# Side-chain preferences of a minibinder for a plant autophagy-related protein

The target, an autophagy-related protein from flowering plants (Mesangiospermae), presents a chemically mixed site. Hydrophobic patches flank an exposed strand edge, with lysines and arginines around them, so a binder must reconcile nonpolar packing, backbone hydrogen bonding and charge within a small area.

Target sequence: MARSVFKHEHDLEKRRAEAARIREKYPDRIPVIVEKAERSDIPNIDKKKYLVPADLTVGQFVYVIRKRIKLSAEKAIFIFVDNVLPPTGAIMSTIYDEKKDEDGFLYVTYSGENTFG

Starting minibinder, 66 residues: QLSLDAADVLNEPLLREQIRVAKRMGIKTGEQFFNYARDNFVFSFDDFEEVLRRRERILEAWDEEQ

Folding the sequences together gives this model.
């Protein structure tokens, strides 16, 4: 999503320095920003910045997000990277290597809808 | 059945449940459990330092739980 709140609130040099520090200190983890899709009525997440194990799958990460937002069991949740819904079996570090932002964070958006609109 | 989220070791009832699950899965010591959580759970940036500060409490809870 082009409208990241984290990017608007923090300048590039600070974001880059923070991501680099994390990657150096915790090489087996990836730094991820999690934000709600602007038009989704899904609950807000309590924290934006995450240290995610490199070998975690997308499905496992969705499970963590679901728990943190306390989403009702009957409600769907989807995550997007670069506006694309990654496969649930995809490995987070593989996505990170391909899709990380220039600042060194991977940006993940969650939504109650599997399409944009 | 272990949680993937560090928030679950920062809440005492959830911590005790996670310890019970870990023991059923064959984890033998509190140190092994702590290291597993440290190495395998998702952390918010805020959670990470708090879990490290709570290491001794987590080890103590491991010994208490049966």
């Amino acid at each position: 999503m082009a409208r990241s709140v984290f990017k608007h609130e923090h300048d590039l040099e600070k974001r880059r320095a923070e991501a680099a520090r994390i990657r150096e200190k915790y090489p087996d983890r990836i730094p991820v920003i999690v934000e709600k899709a602007e038009r989704s009525d899904i609950p807000n997440i309590d924290k934006k910045k995450y240290l995610v194990p490199a070998d975690l799958t997308v499905g496992q990460f969705v499970y963590v997000i679901r728990k943190r937002i306390k989403l009702s069991a009957e409600k769907a949740i989807f995550i997007f990277v670069d506006n694309v819904l990654p496969p649930t079996g995809a490995i987070m570090s593989t996505i990170y290597d391909e899709k990380k932002d220039e600042d060194g964070f991977l940006y993940v958006t969650y939504s109650g809808e599997n399409t944009f609109g | 059945q272990l949680s993937l989220d560090a928030a679950d070791v920062l809440n005492e009832p959830l911590l005790r449940e996670q310890i019970r699950v870990a023991k059923r899965m064959g984890i033998k010591t509190g140190e092994q459990f702590f290291n597993y959580a440290r190495d395998n759970f998702v952390f918010s940036f805020d959670d990470f330092e708090e879990v490290l500060r709570r290491r001794e409490r987590i080890l103590e809870a491991w010994d208490e739980e049966q």

All structures and binding outcomes described here are computed predictions, and none is a measurement. Each candidate mutates the binder and is compared with the best design so far, from which it is made.

## 1. D47→E and F48→M

Predicted affinity rises with these two mutations in helix 4. E47 keeps the salt bridge to target R68, although it sits near the like charge of target D46. M48 retains the phenylalanine's contacts with target Y26 and L51 and adds target R29. Nearby, binder F45 reaches target P31, and binder E49 pairs with target K25. Flexible methionine may let the helix settle more closely, but neither mutation is tested alone. Both are carried forward.

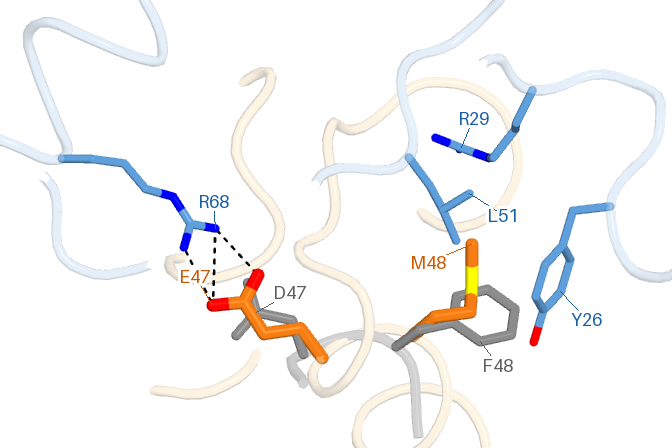
D47→E and F48→M, with old side chains in gray, new ones in orange, and target Y26, R29, L51 and R68 in blue. Here and below, any dashes link polar atoms that lie close in one sampled model; the discussion ignores those that don't recur across predictions.

## 2. F43→I

This mutation, in the loop before helix 4, is predicted to be damaging. Isoleucine preserves the backbone hydrogen bond to target L51 but leans against that leucine instead of target R29, and binder L4 loses touch with target L56. A β-branched side chain may fit here less well than a flat ring.

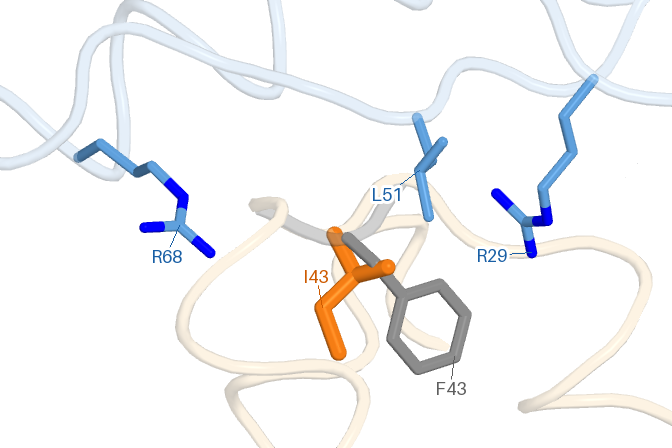
F43→I with target R29, L51 and R68.

## 3. N40→H

Histidine at this helix 3 position is predicted to be tolerated. Like asparagine, it only grazes target R29 and P53, which plausibly leaves little to gain or lose. N40 is retained.

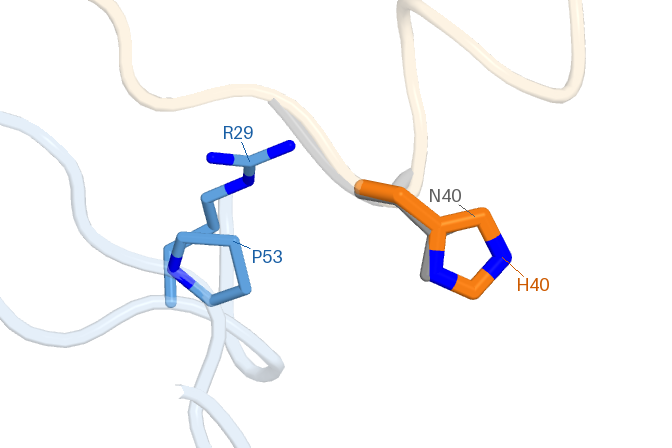
N40→H beside target R29 and P53.

## 4. R38→Q and N40→Y

Predicted affinity falls when these helix 3 mutations are combined. Q38 keeps the backbone hydrogen bond to target R29, and Y40 remains as marginal to target R29 and P53 as asparagine is. The contacts neither explain the decline nor assign it to one mutation.

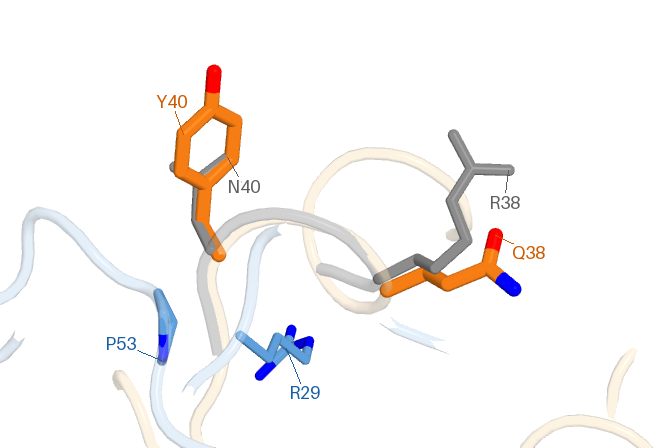
R38→Q and N40→Y with target R29 and P53.

## 5. S3→P and D8→E

This pair is predicted to be severely damaging. In the N-terminal loop, proline gives up serine's faint contact with target K67, while E8 in helix 1 maintains the salt bridge to that lysine. Binder L4 also separates from target L56. Proline may constrain the loop, or the longer acid may shift it, but such modest contact changes do not account for the size of the drop.

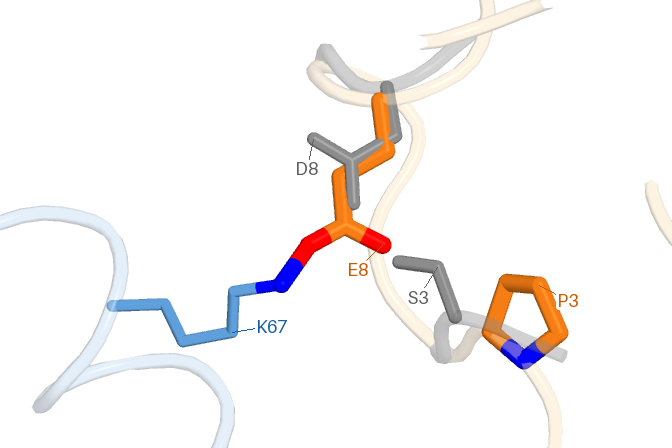
S3→P and D8→E with target K67.

## 6. F45→N

Asparagine at this helix 4 position lowers predicted affinity. The phenylalanine fills a pocket formed by target E18, I22, P31, K49, Y50, L51 and F105. Asparagine keeps the backbone hydrogen bond and packing with target K49 and forms a hydrogen bond to target E18, but abandons the rest. The polar bond apparently cannot repay the lost hydrophobic burial.

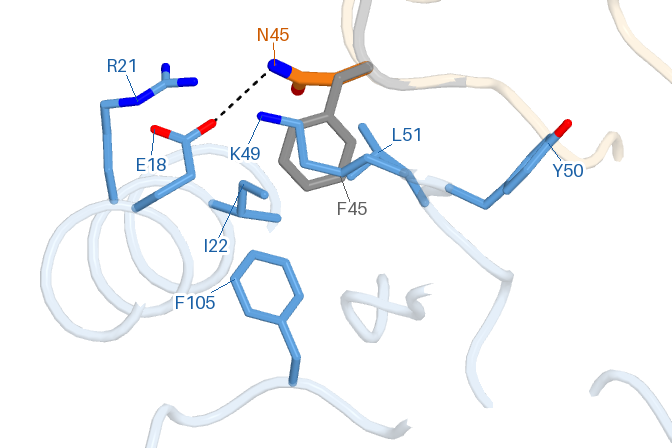
F45→N among target E18, R21, I22, K49, Y50, L51 and F105.

## 7. D46→E

Lengthening this helix 4 acid leaves predicted affinity essentially unchanged. Binder D46 forms a salt bridge with target K47, whereas glutamate merely brushes it. That ion pair therefore seems to contribute little, as is common where water competes for the charges. The aspartate stays.

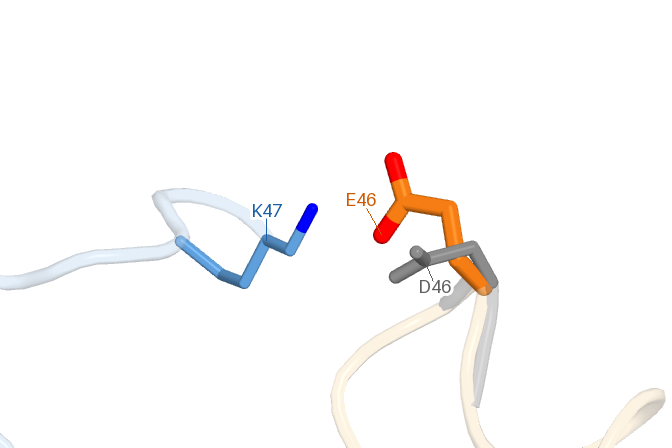
D46→E beside target K47.

## 8. L4→F and F45→Y

Together, these mutations are predicted to be damaging. F4, in the N-terminal loop, rests against target L56 and Q60 just as leucine does. Y45 holds the backbone hydrogen bond to target K49, but its packing shrinks to target I22 alone. The pocket may accommodate a hydroxyl poorly, although a cost from F4 cannot be excluded.

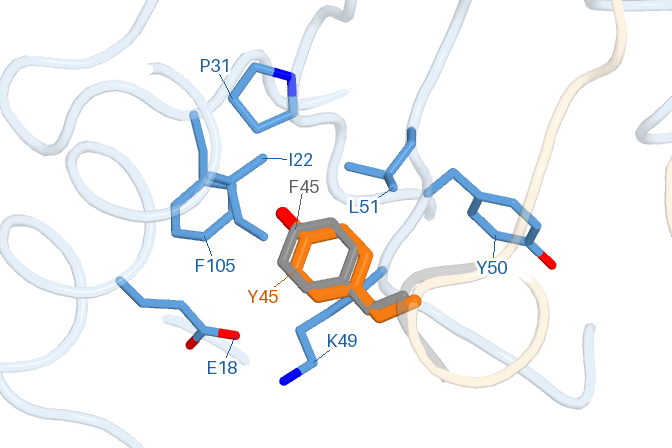
F45→Y with target E18, I22, P31, K49, Y50, L51 and F105.

## 9. F41→G and M48→W

Predicted affinity falls sharply for this candidate. G41, in the loop after helix 3, still makes the backbone hydrogen bond to target R29. W48 retains methionine's partners and adds a hydrogen bond to target Y26, yet binder F45 loses target P31 and binder E49 loses its salt bridge to target K25. The bulky indole may displace helix 4, and glycine may loosen the loop; their effects cannot be separated.

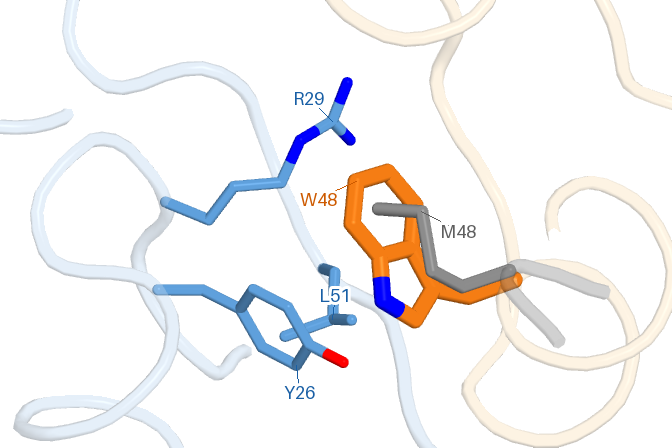
M48→W against target Y26, R29 and L51.

## 10. F45→E

With glutamate at position 45, predicted affinity falls. Both the pocket packing and the backbone hydrogen bond disappear, leaving a glancing contact with target K49. Burying a charge is costly, and this result, like that for asparagine, suggests that the pocket prefers a nonpolar occupant.

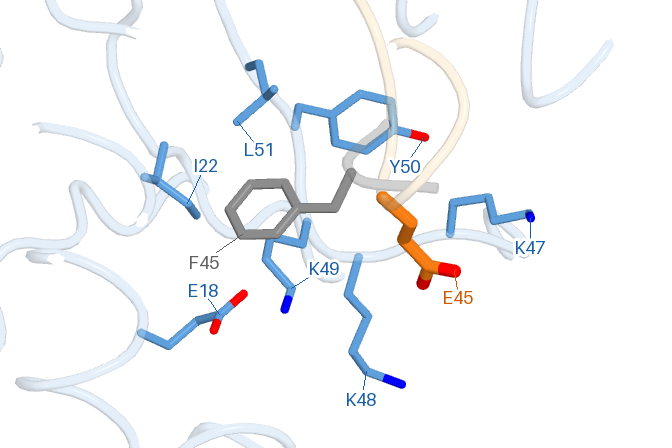
F45→E with target E18, I22, K47, K48, K49, Y50 and L51.

## 11. M48→Q

Exchanging methionine for glutamine is predicted to be damaging. The new side chain still lies against target Y26 and L51 but no longer against target R29. Because the two residues are similar in length, the polar amide is probably a poorer match for this patch than the thioether.

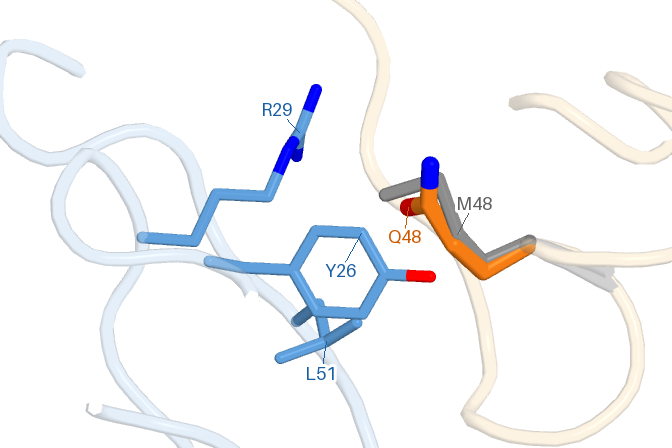
M48→Q beside target Y26, R29 and L51.

## 12. D63→E

Predicted affinity holds steady after this mutation near the end of helix 4. Neither acid makes a lasting contact with the target, and the charge is conserved, consistent with a neutral outcome. The mutation is not adopted.

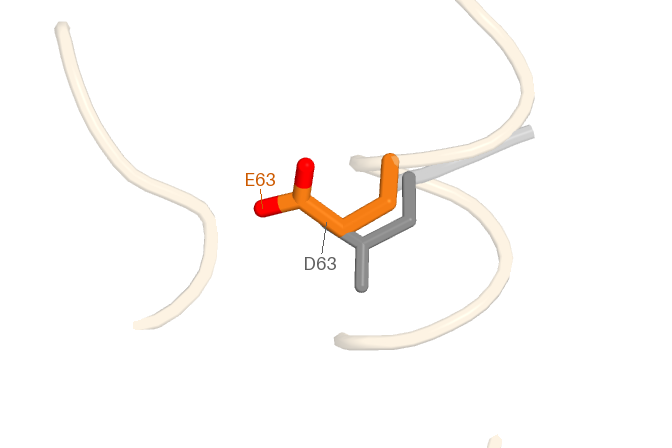
D63→E, with no target residue near enough to be drawn.

## 13. M48→Y

Tyrosine at position 48 reduces predicted affinity. It contacts target Y26 and L51 but misses target R29, and binder F45 no longer reaches target P31. That pocket contact is also absent in the designs with phenylalanine or tryptophan at 48, suggesting that a ring here disturbs the seating of binder F45.

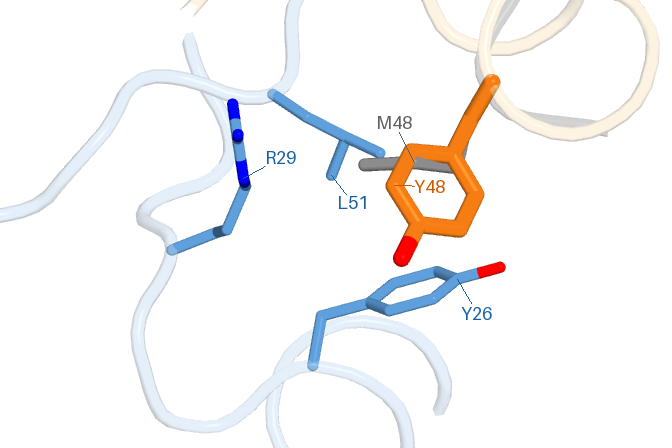
M48→Y with target Y26, R29 and L51.

## 14. F41→M

Methionine in the loop after helix 3 is predicted to be advantageous. The backbone hydrogen bond from this position to target R29 is unchanged. The visible gain lies elsewhere, as binder D5 now packs against target K67 and forms a salt bridge with it. A small adjustment of the binder's fold or placement could be responsible. M41 joins the best design so far.

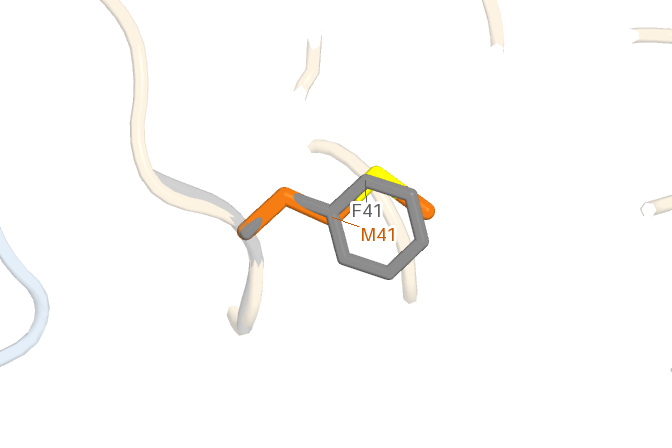
F41→M, with no target residue within drawing range.

## 15. D8→W

Predicted affinity falls with tryptophan at this helix 1 position. The aspartate's salt bridge to target K67 vanishes, and the indole finds no stable partner. Binder D5 also lets go of target K67, and binder D39 loses a backbone hydrogen bond to target R29. New packing between binder L52 and target Y26 does not appear to offset the loss of charge pairing.

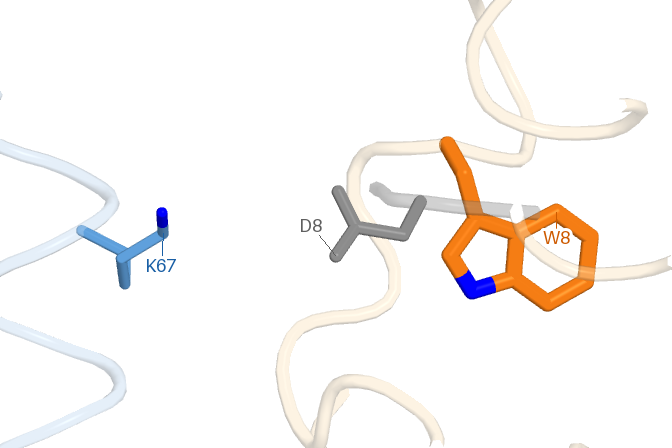
D8→W beside target K67.

## 16. A6→G

Glycine in helix 1 raises predicted affinity. Both alanine and glycine make only slight contact with target R68. Elsewhere, binder L52 gains packing with target Y26, while binder L4 parts from target L56, and target R29 loses both its packing with binder F43 and its hydrogen bond to the backbone of binder D39. Removing the methyl group may allow some repositioning, but the contacts offer no clear explanation. G6 is carried forward.

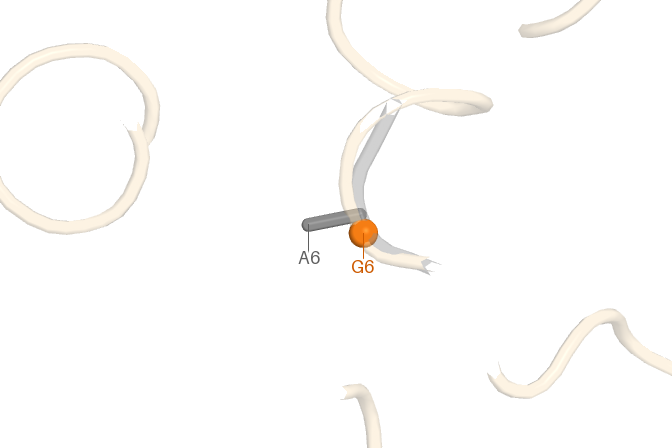
A6→G, with no target residue close enough to show.

## 17. F43→Y

Adding a hydroxyl to this loop residue is predicted to be tolerated. Tyrosine and phenylalanine make the same backbone hydrogen bond with target L51. Alongside the isoleucine result, this suggests that either ring suits the position better than a β-branched side chain. F43 is retained.

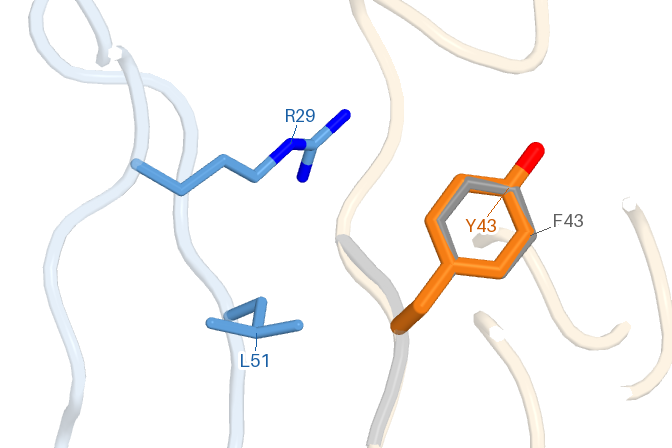
F43→Y with target R29 and L51.

## The best design and what the predictions favor

Candidate 16 ranks highest, combining A6→G, F41→M, D47→E and F48→M. Its predicted affinity is far above that of the starting design, and its interface is modelled with confidence.

Final sequence: QLSLDGADVLNEPLLREQIRVAKRMGIKTGEQFFNYARDNMVFSFDEMEEVLRRRERILEAWDEEQ

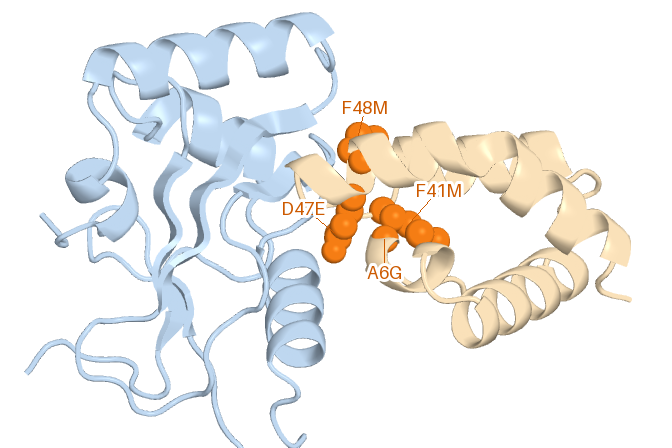
The final complex, with the target in pale blue, the binder in pale orange, and side chains that differ from the start as orange spheres.

The predictions favor a binder that hydrogen-bonds to the backbone of target L51 and K49 through positions 43 and 45. Phenylalanine at 45 fills the adjoining pocket, phenylalanine or tyrosine serves at 43, and binder V42 covers target Y50, F61 and V64. At 48, flexible, nonpolar methionine best suits target Y26, R29 and L51.

Around this core, the favored design sets acids against the target's basic residues: binder D5 and D8 meet target K67, binder D5 and E47 meet target R68, and binder E49 meets target K25. The bridge from binder D46 to target K47 appears dispensable. Methionine at 41 and glycine at 6 are also favored, probably for indirect reasons.

In the binder, the predictions argue against asparagine or glutamate at 45, glutamine or aromatic rings at 48, isoleucine at 43, and tryptophan in place of the acid at 8. Proline at 3, glycine at 41, tyrosine at 45 and tryptophan at 48 warrant caution, though each is seen only alongside a second mutation.